Mutational analysis of a minibinder against a Planctomycetaceae chromo domain-containing protein

A strand methionine, with an isoleucine, an alanine and a cysteine nearby, marked the binding site on the target, a chromo domain-containing protein from Planctomycetaceae. Glutamates and a lysine bordered this hydrophobic patch. All structures and binding outcomes described here were predicted by computation, and none came from an assay.

Target sequence: MENELAMPAKRKKLASGAKVRLKAGSTIPEVPPVNADQWTGVVIEAKGRGDALQYIVEWDEETEQRMPADFIKACEETGLFYKMACLPHQDVEACE

Starting 87-residue minibinder: QLAGYSPEERRRLYFAVEFYAQYLQRHKEEIGRENAIREFSEFLEGDGIRAALPASTRERLRQAMIRNGPTPEARAEIRAILEEAQQ

In the starting model, the binder's first helix lay across the patch, with binder F19 against target I56, M84, A85 and C86. Its second helix reached target E45, K47 and I56. Each step applied several mutations to the reference, the best design up to that point, and was compared with it. Below, residues belong to the binder unless identified as the target's.

Step 1. Y23R replaced a helix 1 tyrosine that rested on target C86, and F43Y added a hydroxyl to a helix 2 ring lying against target E45 and I56. The mutations compromised predicted affinity for the target and were discarded. The variant could not be placed reliably, so its contacts were unknown. Bringing a charge or a hydroxyl near the hydrophobic patch may have been costly.

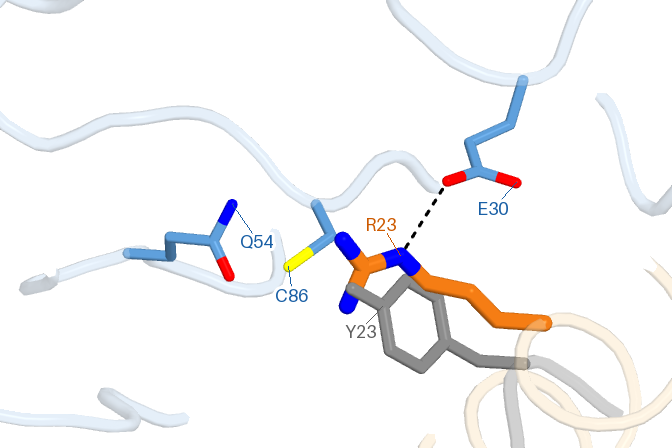
Y23R near target E30, Q54 and C86, with the old side chain in gray, the new one in orange and target residues in blue. Throughout, dashed lines are the polar contacts of just the one model drawn; some don't hold up in repeat predictions, and the text doesn't count them.

Step 2. Y20K and R26N altered helix 1, where Y20 touched target K47 and I56, and R26 formed a salt bridge with target E30 while leaning on target L80. Applied to this binder, the pair was predicted to be detrimental to binding, and the reference stood. No dependable bound arrangement emerged. A lysine facing target K47 would plausibly be repelled, and asparagine could not supply the arginine's charge or reach.

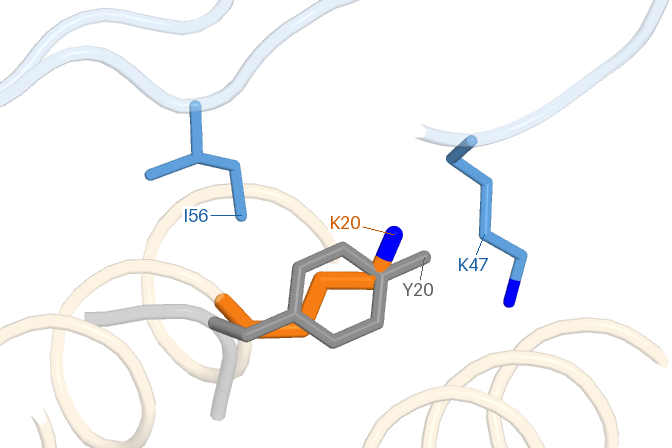
Y20K beside target K47 and I56.

Step 3. L13A, Y23H and E39D were introduced together. L13 had only grazed target I44, Y23 had contacted target C86, and E39 in helix 2 had paired with target K47. Following these mutations, the modelled complex was about equally stable, and they were not retained. A13 made no lasting contact, but H23 still met target C86 and D39 kept the salt bridge. Preserving the polar ring and the negative charge probably explained the tolerance.

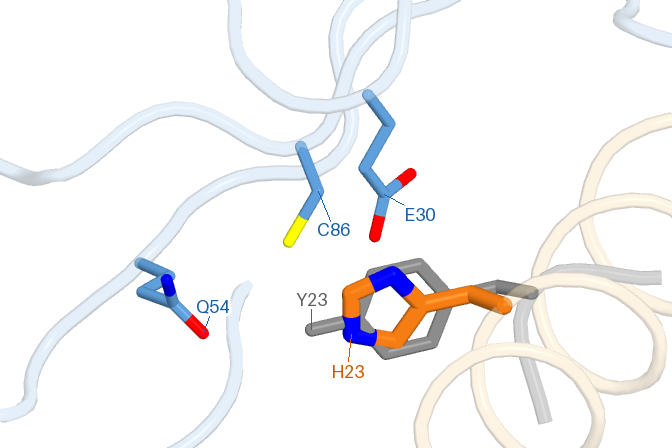
Y23H with target E30, Q54 and C86.

Step 4. R12E reversed the charge of a helix 1 arginine that lay on target I44 and formed a salt bridge with target E58. F43D replaced the ring contacting target E45 and I56. The mutations lowered computed affinity and were dropped. The binding geometry was uncertain, but both new carboxylates would have faced target glutamates, making repulsion a reasonable explanation.

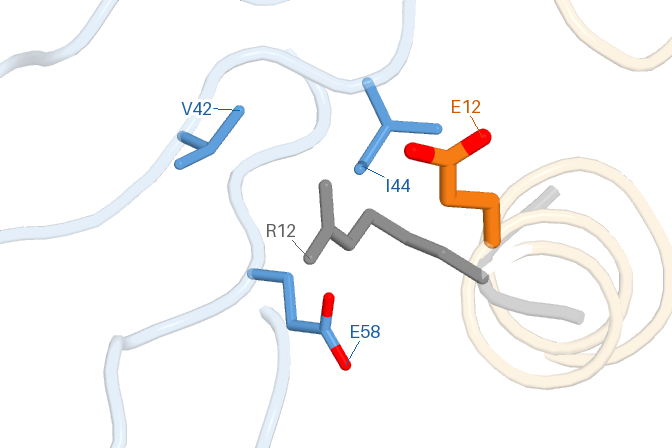
R12E, superimposed on the reference pose, with target V42, I44 and E58.

Step 5. L13H in helix 1 and D47E in helix 3 changed residues that only brushed target I44 and E45, respectively. In this binder, the pair was predicted to be beneficial for binding, and the variant became the reference. H13 settled against target I44, and E47 made a backbone hydrogen bond to target E45. Elsewhere, E39 gained packing against target K47, while R26 lost its salt bridge with target E30. Closer engagement of the strand carrying target I44 and E45 probably helped, although neither mutation could be credited alone.

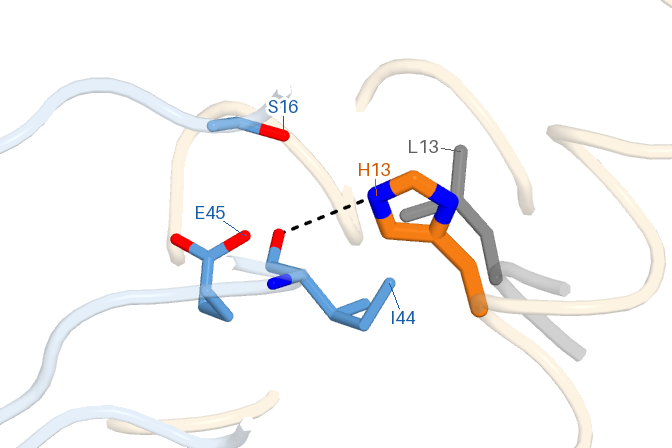
L13H near target S16, I44 and E45.

Step 6. F15Q, Q22Y and R75M were combined. In helix 1, F15 had covered target F81 and M84, and Q22 had touched target L80 and hydrogen-bonded to the backbone of target G79 and F81. R75 in helix 5 had also bonded to the target G79 backbone. Afterwards, the complex was predicted to be about as stable, leaving the reference unchanged. Q15 kept the ring's partners, Y22 lay against target G79 and L80, and M75 disengaged. New packing, including Y23 against target E30, may have offset the lost hydrogen bonds and reduced contact at A16 and Y20.

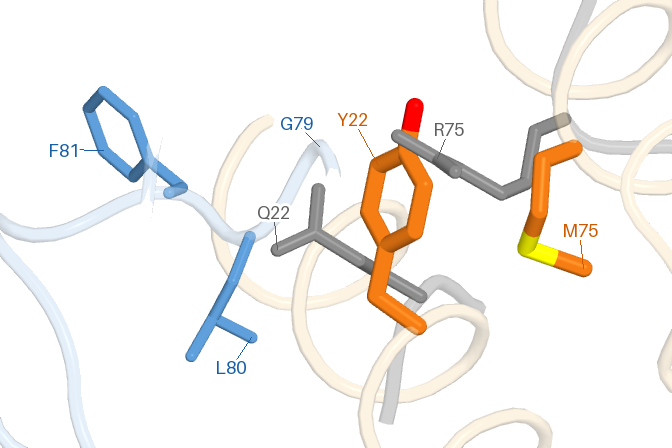
Q22Y and R75M beside target G79, L80 and F81.

Step 7. F19R replaced the helix 1 ring seated among target I56, F81, M84, A85 and C86, and G46E altered a loop glycine in marginal contact with target E45. The mutations severely compromised predicted affinity and were rejected. No trustworthy complex was obtained. Burying a charge in the hydrophobic patch was a likely cause, though a new acid near target E45 may have contributed.

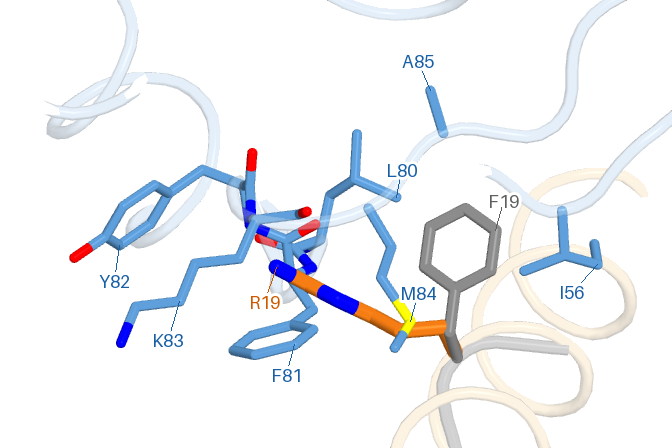
F19R, superimposed on the reference pose, with target I56 and target residues L80 through A85.

Step 8. A16V enlarged a helix 1 alanine touching target I44 and M84, while H27R replaced a histidine that skimmed target E30. Applied to the reference, the pair was predicted to be detrimental to binding and was not kept. V16 additionally reached target I56, R27 found no steady partner, and I49 lost its backbone hydrogen bond to target E45. The branched valine may have crowded a close-fitting part of the interface and shifted the binder.

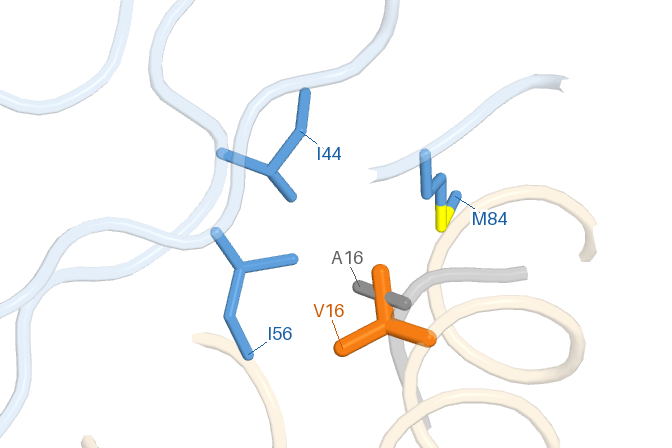
A16V among target I44, I56 and M84.

Step 9. F15R replaced the ring on target F81 and M84, Q22S shortened the glutamine engaging the target loop from G79 to F81, and N35D changed a helix 2 residue without lasting target contact. Following these mutations, the modelled complex was more stable, and all three entered the reference. R15 retained both packing partners and added a salt bridge with target E58. S22 scarcely reached the loop, and D35 remained unengaged. Y23 gained contact with target E30, while Y20 lost target I56. A polar residue may have suited position 15, at the patch's acidic border, better than a ring, but its effect was not isolated.

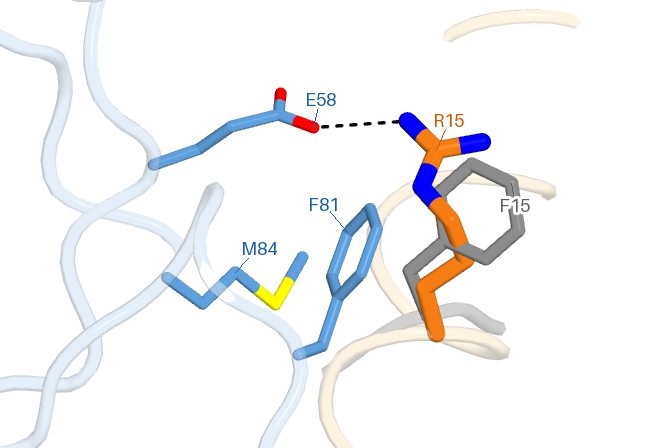
F15R with target E58, F81 and M84.

Step 10. F43L exchanged the ring against target E45, K47 and I56 for a smaller aliphatic group, and I66E altered a helix 4 residue with no steady target partner. The mutations boosted predicted affinity and were carried forward. L43 kept the same neighbours, E66 stayed out of contact, and both A16 and Y20 now reached target I56. Leucine may have let helix 1 seat more closely, although an indirect effect of I66E could not be excluded.

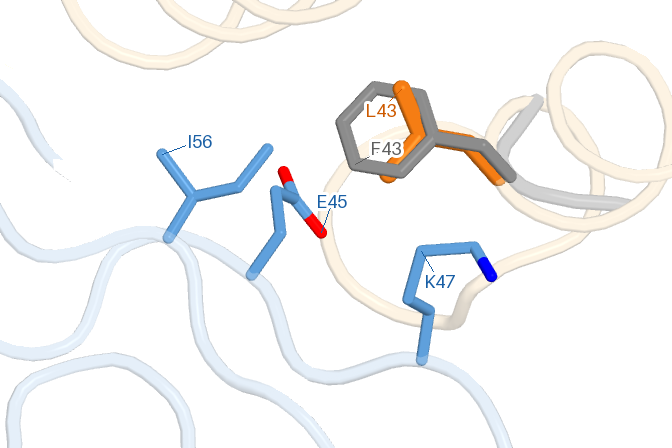
F43L beside target E45, K47 and I56.

Step 11. Y20S and E39G shortened two residues lying against target K47. Y20 had hydrogen-bonded to that lysine and touched target I56, while E39 had supplied its salt bridge. In this binder, the pair was predicted to be highly detrimental to binding and was discarded. S20 hardly reached the lysine, G39 lost contact, and A16 and L43 separated from target I56. The long side chains had probably both secured target K47 and supported the adjacent packing.

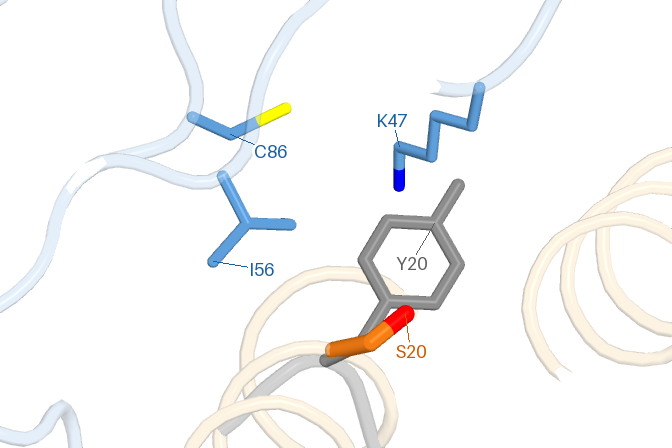
Y20S near target K47, I56 and C86.

Step 12. F19L replaced the ring on target I56, M84, A85 and C86. R26T removed an arginine that now hydrogen-bonded to the target E30 backbone and lay along target T78 and L80. Following the changes, the computed complex was far less stable, and the reference was retained. L19 no longer reached target C86, and T26 touched only target E30. A16, L43 and I49 also lost interactions, suggesting that the smaller side chains loosened the interface beyond their own positions.

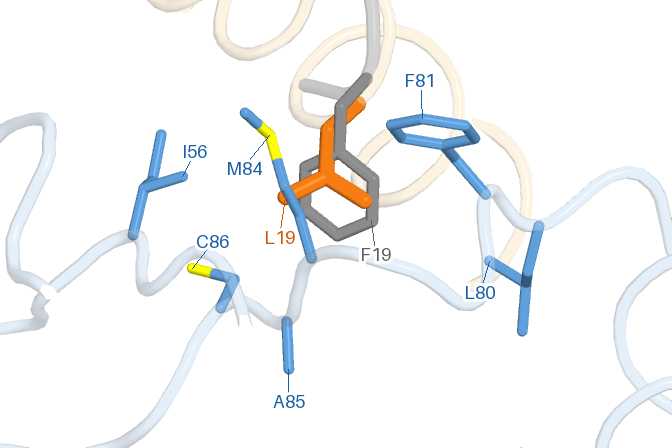
F19L among target I56, L80, F81, M84, A85 and C86.

Step 13. F19M placed a flexible chain at the same central position, and Y23F removed the hydroxyl from the tyrosine against target E30 and C86. The mutations sharply reduced predicted affinity and were not adopted. M19 contacted target I56, F81, M84 and C86 but not A85, F23 kept its partners, and H27 gained a hydrogen bond to target E30. These contacts did not explain so large a loss. The rigid ring at position 19 or the polar group at position 23 may have mattered.

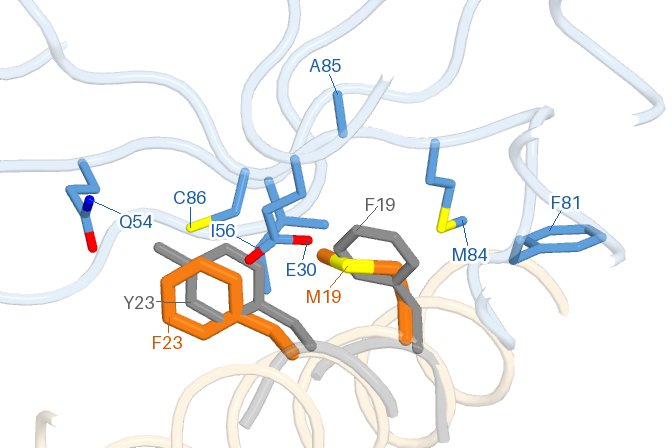
F19M and Y23F with target E30, Q54, I56, F81, M84, A85 and C86.

Step 14. A16N, Y20I and R26Q all fell in helix 1. A16 had fitted against target I44, I56 and M84, Y20 against target K47 and I56, and R26 against target E30, T78 and L80. Applied together, they were predicted to be strongly detrimental to binding and were rejected. The model gave no reliable placement. A polar amide in hydrophobic surroundings, along with shorter side chains at positions 20 and 26, could have weakened much of the helix's contact face.

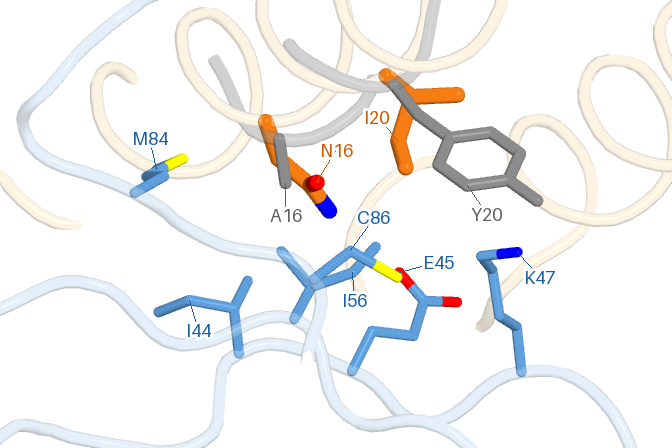
A16N and Y20I with target I44, E45, K47, I56, M84 and C86.

Step 15. H13M replaced the histidine on target I44, and R15Y replaced the arginine that paired with target E58 and touched target F81. With these mutations, the modelled complex was less stable, so the reference stood. M13 still met target I44, whereas Y15 lay on target M84 without the salt bridge. An aromatic ring may have fitted this border poorly, or methionine may have been an imperfect substitute for histidine.

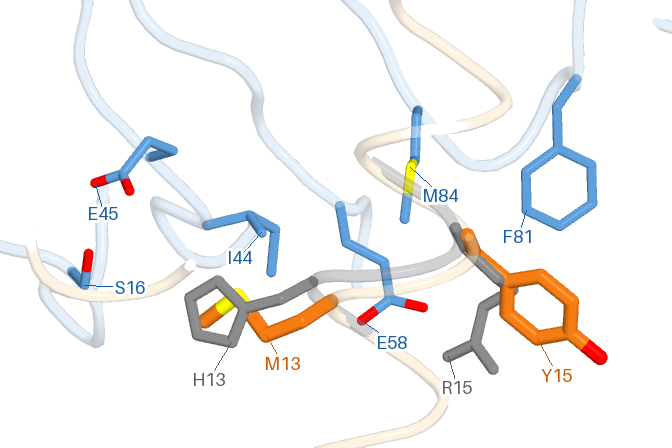
R15Y and H13M with target S16, I44, E45, E58, F81 and M84.

Step 16. G48R and I49Y enlarged neighbouring residues in helix 3. G48 had lightly touched target E45, and I49 had rested on that glutamate and made a backbone hydrogen bond to it. The mutations greatly compromised computed affinity and were dropped. New contacts could not be assigned with confidence. The added bulk may have prevented the backbone from approaching the target strand.

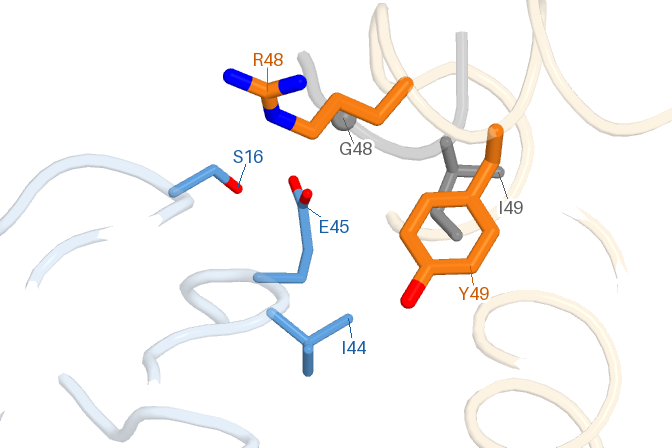
G48R and I49Y near target S16, I44 and E45.

Step 17. R12G and R15S removed both arginines paired with target E58, which had also touched target I44 and F81, respectively. I49L reshaped the side chain on target E45. In this binder, the combination was predicted to be roughly neutral for binding, and the reference was kept. G12 only grazed target I44 and M84, S15 touched target M84, and L49 stayed on target E45 without the hydrogen bond. The salt bridges therefore appeared dispensable, unless L49 compensated in a way the contacts did not show. This cautioned against attributing the gain in step 9 to charge pairing alone.

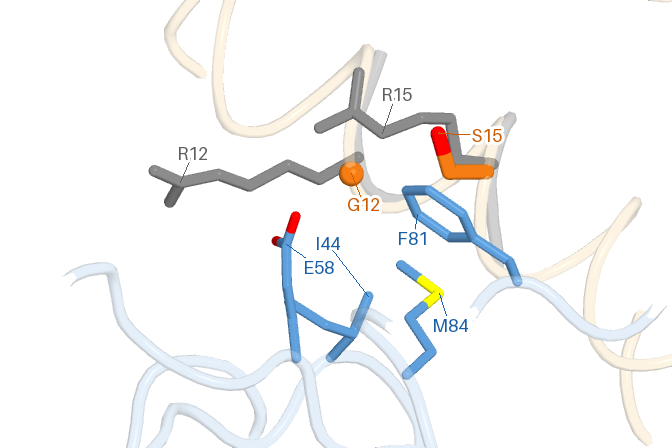
R12G and R15S with target I44, E58, F81 and M84.

Step 18. H13G, R26N and I49F changed the histidine on target I44, the arginine engaging target E30, T78 and L80, and the isoleucine on target E45. Following these mutations, the predicted complex was far less stable, and none was retained. G13 lost contact, N26 only brushed target T78 and L80, and F49 touched target E45 without the hydrogen bond. A16 also left target I56, and R75 lost its bond to target G79. Weakening both ends of the interface at once was a plausible cause.

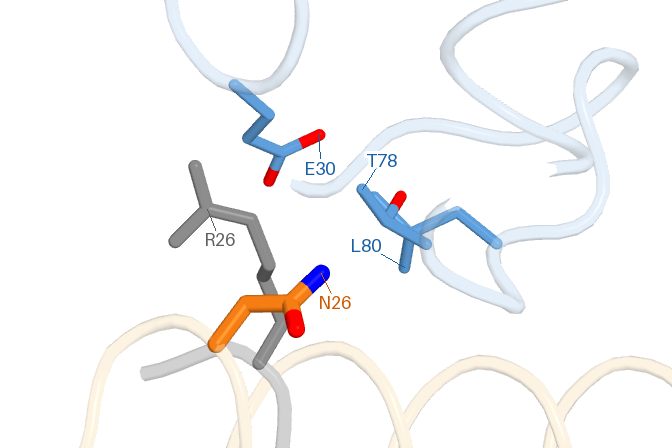
R26N near target E30, T78 and L80.

The best design overall was the reference established in step 10, which carried L13H, F15R, Q22S, N35D, F43L, D47E and I66E. It was predicted to bind far better than the starting design, and its interface was modelled with confidence.

Final sequence: QLAGYSPEERRRHYRAVEFYASYLQRHKEEIGREDAIREFSELLEGEGIRAALPASTRERLRQAMERNGPTPEARAEIRAILEEAQQ

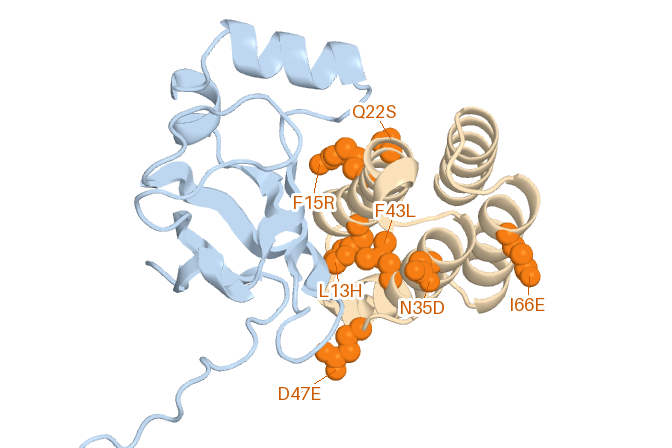
The whole final complex, with the target in pale blue, the binder in pale orange and side chains that differ from the start as orange spheres.

Because mutations were always made in groups, preferences at single positions remained inferences. The predictions favored a closely fitted hydrophobic centre, with phenylalanine at binder position 19 over target I56, M84, A85 and C86, a small alanine at 16, and leucine at 43. Around it, they favored tyrosine at 20 and an acid at 39 to hold target K47, a polar ring (tyrosine or histidine) at 23, and a long arginine at 26 reaching target E30, T78 and L80. Along target I44 and E45, they favored histidine at 13 together with glutamate at 47, and isoleucine or leucine at 49. Positions 12, 15 and 22 were more permissive, even where they made salt bridges or hydrogen bonds. Designs fared worse in the predictions when they replaced the ring at 19, enlarged position 16, shortened positions 20 or 26, put aromatic bulk at 49, or set like charges against target K47, E45 and E58 from positions 20, 43 and 12, respectively.